# Substitutions in a minibinder against a Thalassospira DUF2513 protein

The target was a DUF2513 domain-containing protein from Thalassospira.

Target sequence: MVLNLFVGRRDSMHRDDSYLRDLLMEIEDSPDIVFITRRPLSASAELKKQNHHLELLCDCGFLARVNDNAYRLTSAGHDFTQALRNETIWSKTRSKVAEAGGYVTLEILSTIAIGYLKQEISKATGLTL

Starting minibinder: GTDELFARLYELARSQDERDIIQAAQHKLERTGDMAVLEDAADSFKRSNPAIAEEIESFLARQ

Backbone model:
Amino acid sequence: MVLNLFVGRRDSMHRDDSYLRDLLMEIEDSPDIVFITRRPLSASAELKKQNHHLELLCDCGFLARVNDNAYRLTSAGHDFTQALRNETIWSKTRSKVAEAGGYVTLEILSTIAIGYLKQEISKATGLTL
Amino acid sequence: GTDELFARLYELARSQDERDIIQAAQHKLERTGDMAVLEDAADSFKRSNPAIAEEIESFLARQ
Repeated sequence: MVLNLFVGRRDSMHRDDSYLRDLLMEIEDSPDIVFITRRPLSASAELKKQNHHLELLCDCGFLARVNDNAYRLTSAGHDFTQALRNETIWSKTRSKVAEAGGYVTLEILSTIAIGYLKQEISKATGLTL
Repeated sequence: GTDELFARLYELARSQDERDIIQAAQHKLERTGDMAVLEDAADSFKRSNPAIAEEIESFLARQ
């Protein structure tokens, strides 16, 4: 039996949040500000998955397209990645997504993660964010 | 070599975005030694700056 954690799967390619986190960290850790990828004209499933996630990140404003297959991490993308790097925030974010039924939009995912980051900063500084 | 290629690509670039793409390709090629990096860079320029794409493709054809 396949362990099925599906909520709302509708096509051959759905968002993988652990992959999305790793991809953002990879892009931010690069010494170059532009991330170049190959277009998904090859049949590679890995390339199609990567390009799907890059496009989702562009749609939400976390990446900016610089050329047909070249991207730059935006200021908002850096902020989101900062929240995702924190293991405590990531764990809390995943728990909140599970409480919501196992799937939320990327916009909501980022709101949850950044909300936890703001909460941690508020506790450390005494500021209301 | 590749040093001469990249010098020519920087001459053909028309914007900082194009220079940033060329730099990323150069650094990735230096790190990996993988000529597929140049194929990816050529694809990036095929519509926006065909002269750059053609220069990369000509270099690859001679390898």

Every structure and outcome here was computed, and none was confirmed by experiment.

## Trial 1: Glu39 and Asp40

With proline in place of Glu39 and phenylalanine in place of Asp40, the binder ranked far lower than the starting design. Asp40, in its third helix, had formed a salt bridge with the target's loop residue Arg38. Phenylalanine still lay against that arginine but could not pair with its charge. Glu39 had held no steady contact, though proline there may have strained the helix.

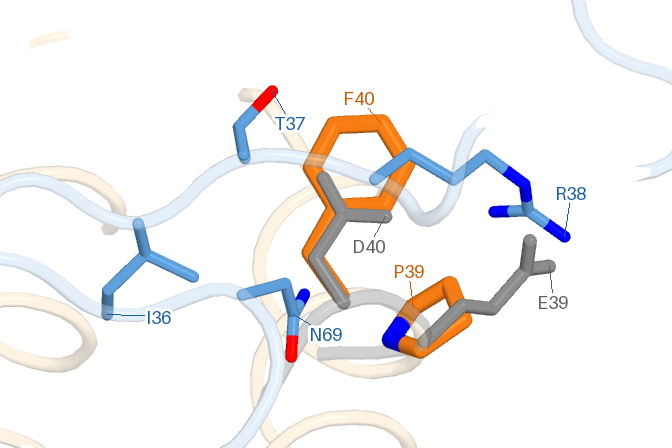
Phe40 and Pro39 near target Ile36, Thr37, Arg38 and Asn69, with old side chains gray, new ones orange and target residues blue. In every panel, a dashed line is a polar contact in that particular model; some don't hold up in repeat predictions, and the text doesn't count them.

## Trial 2: Ile21 and Ala24

Threonine in place of Ile21 and asparagine in place of Ala24 scored far below the incumbent, still the starting design. From the second helix, Ile21 had nestled among the target's Val34, Ile36, Val66, Asn67 and Ala70, while Ala24 met its Asp32 and Val34. The variant could not be placed reliably, perhaps because this largely nonpolar patch offered polar groups few partners.

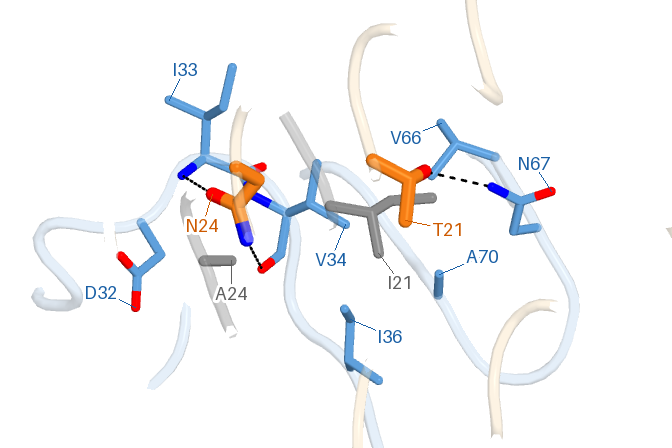
Thr21 and Asn24 with target residues including Asp32, Val34, Ile36 and Val66.

## Trial 3: Gln23 and Asp40

Asparagine in place of Gln23, together with arginine in place of Asp40, ranked far worse. Gln23 had only grazed the target's Asp32, whereas Asp40 had paired with its Arg38. Setting one positive charge against another was the more obvious suspect, but no dependable binding arrangement emerged to check this.

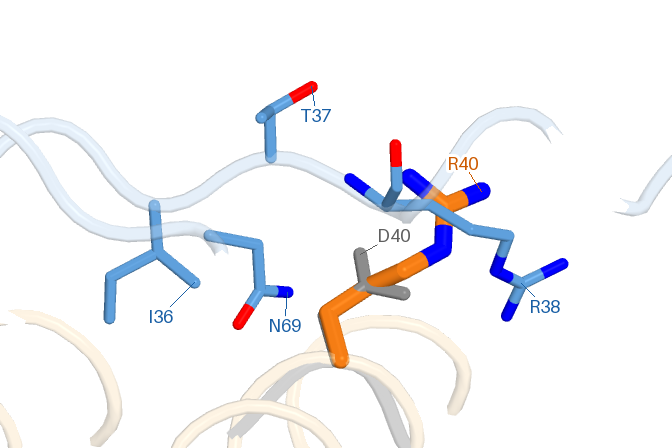
Arg40, overlaid on the earlier design's pose, beside target Ile36, Thr37, Arg38 and Asn69.

## Trial 4: Ala24 and Glu39

Glycine in place of Ala24 and phenylalanine in place of Glu39 made the design far less likely to bind, by the model. Its position on the target became uncertain. Glycine removed the methyl group that had rested on the target's Asp32 and Val34, and it tends to loosen helices. Phenylalanine, at a site with no steady contact before, may also have contributed.

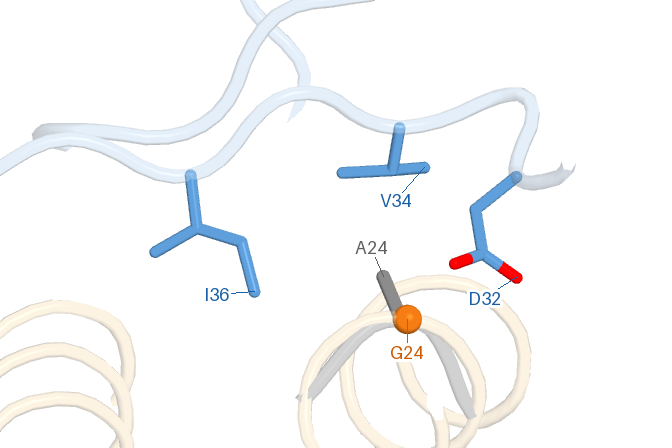
Gly24, superimposed on the earlier design's pose, with target Asp32, Val34 and Ile36.

## Trial 5: Asp20 and Lys28

A variant with alanine in place of Asp20 and glutamate in place of Lys28 ranked lower. Alanine kept the contact with the target's Ile33 but gave up the salt bridge to its strand residue Arg72. Position 28 lost a faint touch on target Ile36. Elsewhere, binder Arg31 no longer paired with target Asp32, and binder Ser48 lost its hydrogen bond to target Asn67, so the cost probably had several sources.

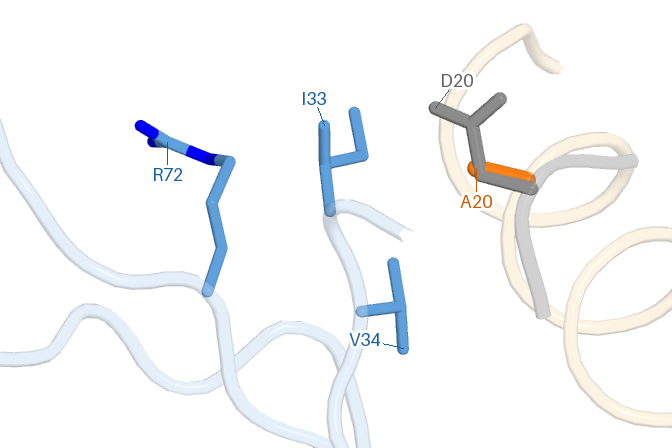
Ala20 alongside target Ile33, Val34 and Arg72.

## Trial 6: Asp20 and Asp40

Methionine in place of Asp20 and tyrosine in place of Asp40 ranked about level with the incumbent, which stayed. The salt bridges to target Arg72 and Arg38 disappeared, and binder Ala24 and His27 stopped packing against target Asp32. However, Met20 lay across the target's Ile33 and Val34, and Tyr40 covered its Ile36, Thr37 and Arg38. Broader packing plausibly made up for the lost charge pairs.

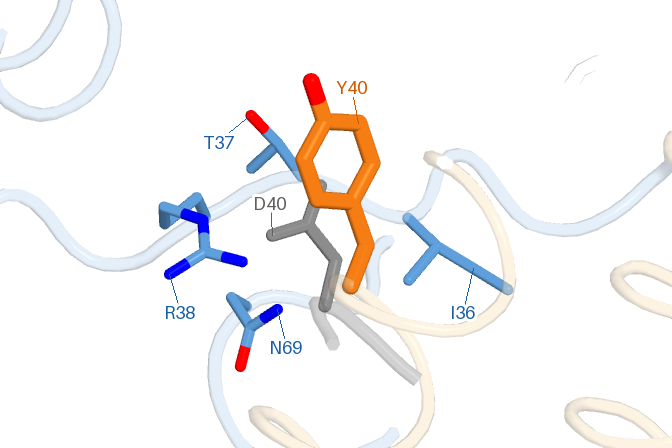
Tyr40 next to target Ile36, Thr37, Arg38 and Asn69.

## Trial 7: Ala24 and Asp40

Arginine in place of Ala24, paired with tyrosine in place of Asp40, scored far below the incumbent. The prediction settled on no trustworthy complex. Since Tyr40 had been tolerated alongside Met20, suspicion fell on Arg24, which may have been too long for the space alanine had occupied against the target's Asp32 and Val34.

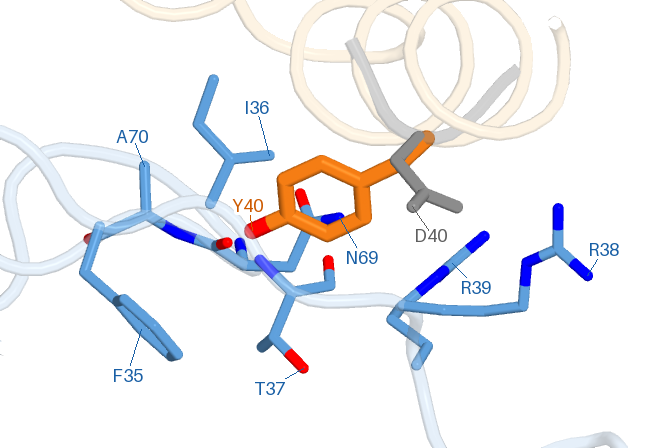
Tyr40, laid onto the earlier design's pose, with target Phe35 through Arg39, Asn69 and Ala70.

## Trial 8: Asp20 and Ala24

The binder ranked far worse with serine in place of Asp20 and methionine in place of Ala24. Again it had no reliable placement. Serine lacked the charge to pair with target Arg72, and methionine may have crowded target Val34. Polar, charged, smaller and larger replacements for Ala24 had now all accompanied steep drops, suggesting a close fit, though none was tested alone.

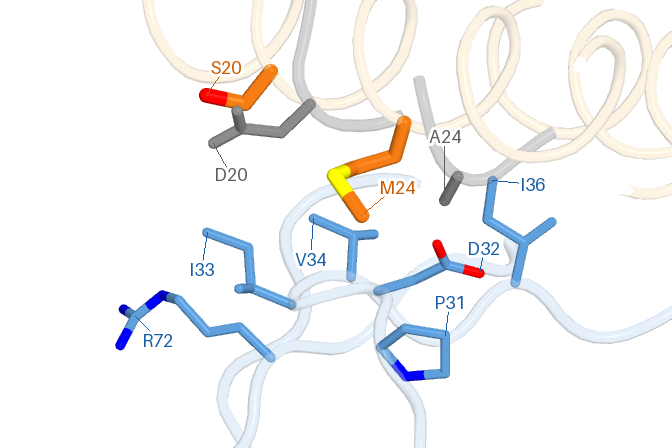
Met24 and Ser20 with target Pro31 through Val34, Ile36 and Arg72.

## Trial 9: Glu39 and Arg47

Tyrosine in place of Glu39 and asparagine in place of Arg47 left the ranking essentially unchanged, and the incumbent was kept. Tyr39, like the glutamate, found no lasting partner. Asn47 hydrogen-bonded to the target's loop residue Asp68, which arginine had only brushed, but the new bond brought no evident gain.

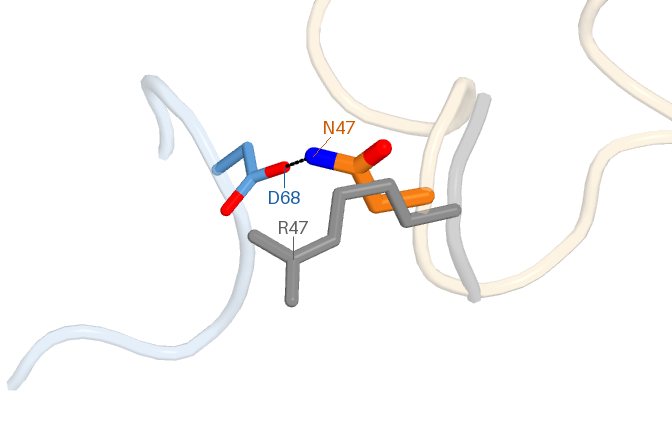
Asn47 beside target Asp68.

## Trial 10: Asp20 and Arg31

By the model, leucine in place of Asp20 and histidine in place of Arg31 left the design less likely to bind. Leucine lost the target's Arg72 and Ile33 and only skimmed its Val34. Histidine, shorter than arginine and mostly neutral, did not keep the salt bridge to target Asp32. Unlike in trial 6, little new packing offset the missing charge pairs.

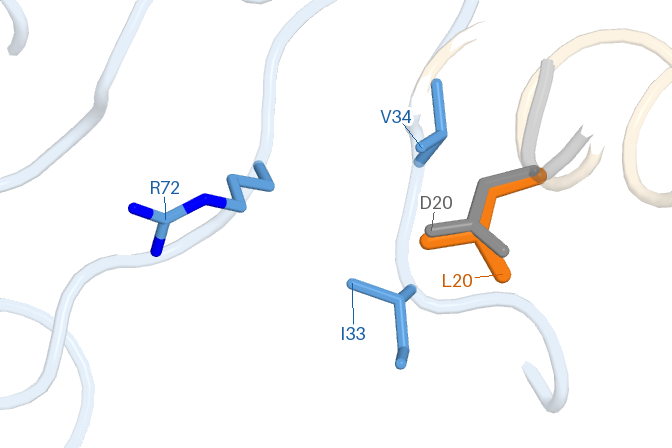
Leu20 near target Ile33, Val34 and Arg72.

## Trial 11: Gln23 and Ser44

Histidine in place of Gln23 and leucine in place of Ser44 ranked far lower. Gln23 had been marginal, but Ser44, in the third helix, had made hydrogen bonds with the target's Asn67 and Asn69. Leucine has no hydroxyl and needs more room, which may explain why the variant could not be docked with confidence.

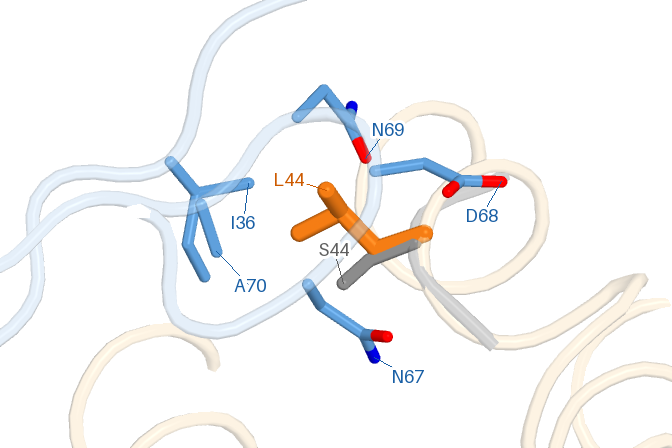
Leu44, overlaid on the earlier design's pose, with target Ile36 and Asn67 through Ala70.

## Trial 12: Asp20 and Lys28

With valine in place of Asp20 and glutamate in place of Lys28, the design scored far below the incumbent. Valine touched the target's Ile33 and Val34, as methionine had, but offered its Arg72 no charge. Glu28 had no steady contact, and binder Arg31 again lost target Asp32. The drop exceeded that of trial 5, which differed only in having alanine at 20, perhaps because beta-branched valine suits helices less well.

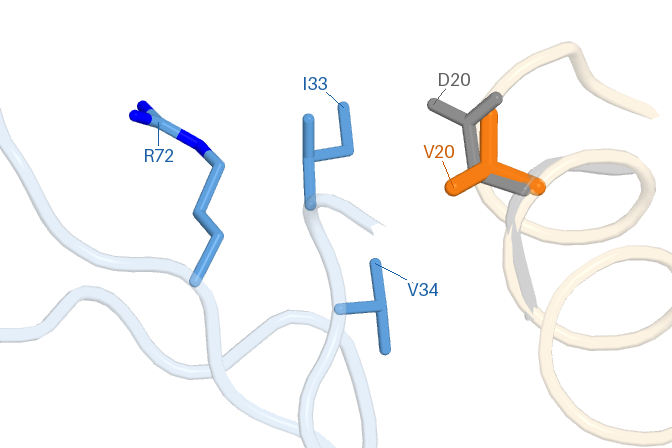
Val20 with target Ile33, Val34 and Arg72.

## Trial 13: Ile21 and Gln23

Valine in place of Ile21 and leucine in place of Gln23 ranked higher, and this design became the incumbent. Val21 retained only target Ile36 from isoleucine's broad patch, and Leu23 had no steady partner. Binder Ala24 and His27 let go of target Asp32. Meanwhile, in the third helix, Phe45 settled against target Asn67 and Asp43 gained a backbone hydrogen bond with target Arg39, although binder Arg47 came near that same positive charge.

The smaller valine may have let the binder reseat itself, but the two substitutions were never separated.

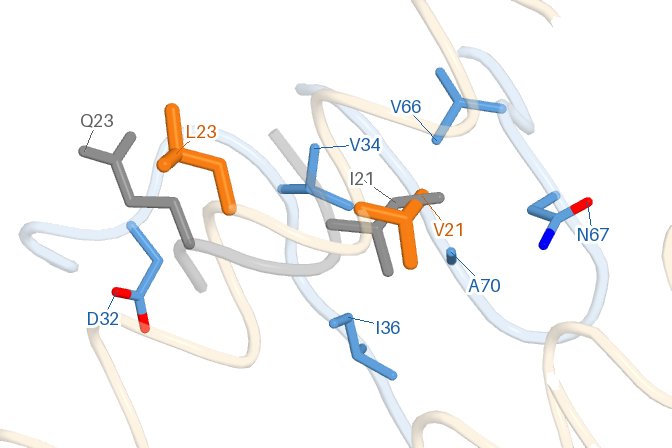
Val21 and Leu23 with target residues including Asp32, Val34, Ile36 and Asn67.

## Trial 14: Ser44 and Phe45

Leucine in place of Ser44 and glutamine in place of Phe45 ranked far worse than the new incumbent. Ser44 had been hydrogen-bonded to the target's Asn67 and the backbone of its Asp68, while Phe45 leaned on Asn67. As in trial 11, a design bearing Leu44 had no credible placement, consistent with a site too tight and polar for leucine. Losing the aromatic ring may have added to the cost.

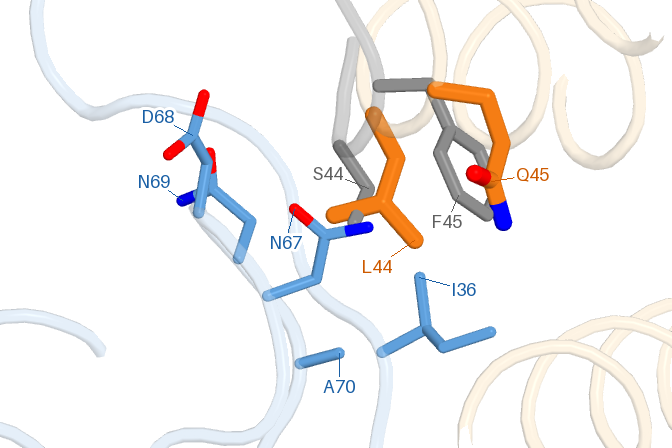
Leu44 and Gln45 near target Ile36 and Asn67 through Ala70.

## Trial 15: Val21 and Glu39

Tyrosine in place of Val21 and methionine in place of Glu39 made binding far less likely, according to the model. Tyrosine kept target Ile36 and reached target Ala70, but its bulk may have disturbed the fit. In this incumbent Glu39 had formed a salt bridge with target Arg38, which methionine could not. Binder Asp43 packed against target Arg39 and binder Arg47 no longer sat near it, yet neither change rescued the design.

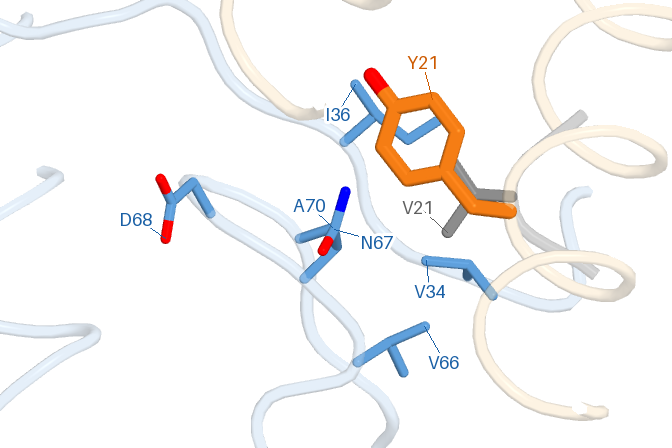
Tyr21 among target Val34, Ile36, Val66, Asn67, Asp68 and Ala70.

## Trial 16: Ala25 and Asp40

A design with glycine in place of Ala25 and threonine in place of Asp40 ranked far lower. Position 25 grazed the target's Ile36 both before and after. Threonine traded the salt bridge and packing with target Arg38 for contact with Ile36 and Thr37. Losing that arginine probably mattered, and both new residues are poorer helix formers than alanine.

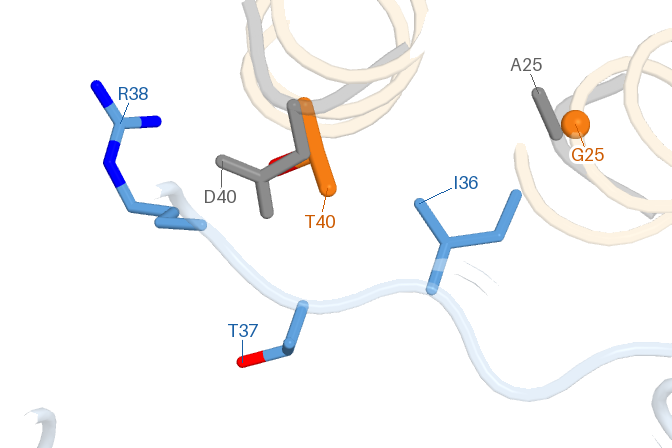
Thr40 and Gly25 beside target Ile36, Thr37 and Arg38.

## Trial 17: Glu39 and Ser44

Glutamine in place of Glu39 and proline in place of Ser44 scored below the incumbent. Neutral glutamine dropped the salt bridge to target Arg38, and proline merely rested on target Asn67 and Asn69 where serine had made hydrogen bonds. The second helix's contacts shifted too: Ala24 and His27 regained target Asp32, while Val21 left target Ile36. The missing polar interactions apparently outweighed what was recovered.

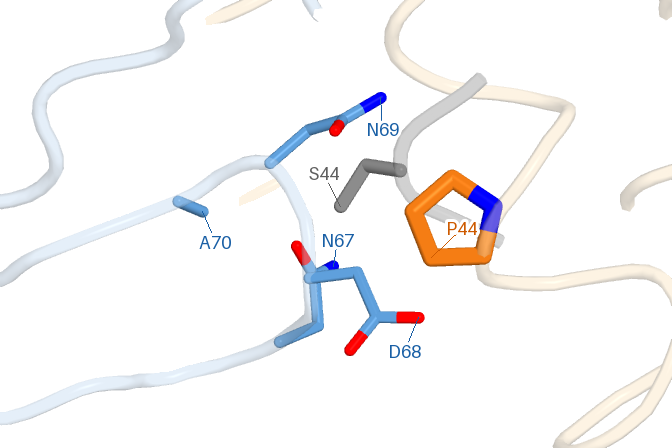
Pro44 with target Asn67, Asp68, Asn69 and Ala70.

## Trial 18: Ala36 and Ser48

Glutamine in place of Ala36 and threonine in place of Ser48 ranked better, and both were carried forward. The binder's Gln36 only brushed target Arg38, as alanine had. Threonine preserved serine's hydrogen bond to target Asn67 and, with its extra methyl group, packed against that residue too. Binder Arg47 also no longer sat close to target Arg39. Added packing and reduced repulsion could both have helped, though neither substitution was isolated.

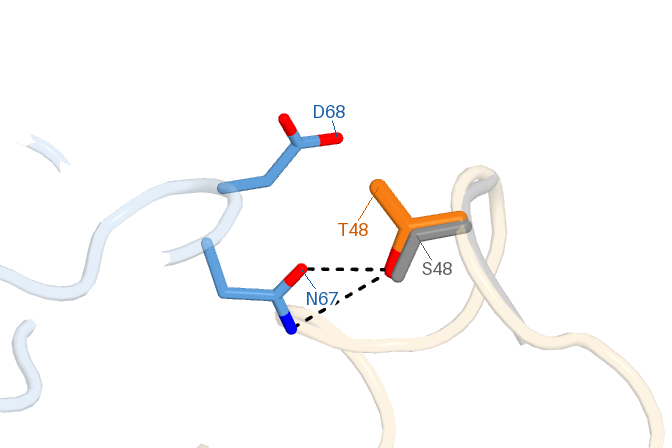
Thr48 next to target Asn67 and Asp68.

## The final design

The best design came from trial 18 and carried Val21, Leu23, Gln36 and Thr48. It ranked far higher than the starting design, and its interface was predicted with confidence.

Final minibinder: GTDELFARLYELARSQDERDVILAAQHKLERTGDMQVLEDAADSFKRTNPAIAEEIESFLARQ

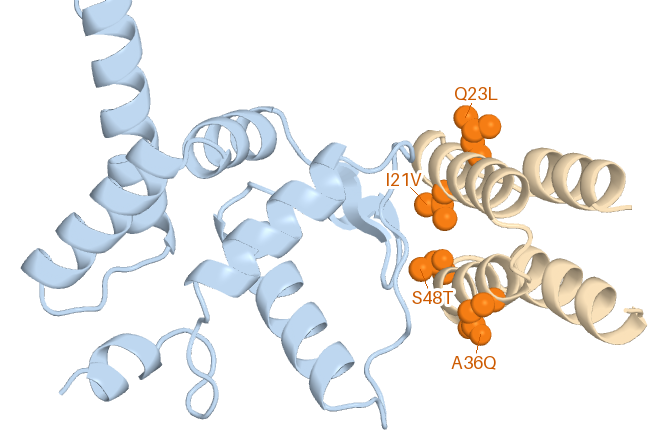
The final complex, with the target pale blue, the binder pale orange and side chains that differ from the start as orange spheres.

## What this target wants

The predictions favored compact nonpolar side chains on the binder's second helix: valine at 21 against target Ile36 and alanine at 24 against target Val34. Around them, binder Asp17 rested on target Val66, Asp20 paired with target Arg72, and Arg31 paired with target Asp32 while touching Pro31.

On the third helix, they favored small hydroxyl-bearing residues at 44 and 48 to hydrogen-bond with target Asn67, with Phe45 packed alongside. Binder Asp43 and Arg47 ended in salt bridges with target Arg39 and Asp68, although asparagine at 47 had been tolerated earlier. Acids at 39 and 40 were the safer choice near target Arg38, even though neither was among the final design's main contacts.

Lower-ranked designs carried replacements for Ala24, threonine or tyrosine at 21, leucine or proline at 44, glutamate at 28, or glycine or proline within these helices. Removing a salt bridge broke even only when broader packing came with it, as with Met20 and Tyr40. Because every trial changed two residues, these preferences remain inferences from paired predictions.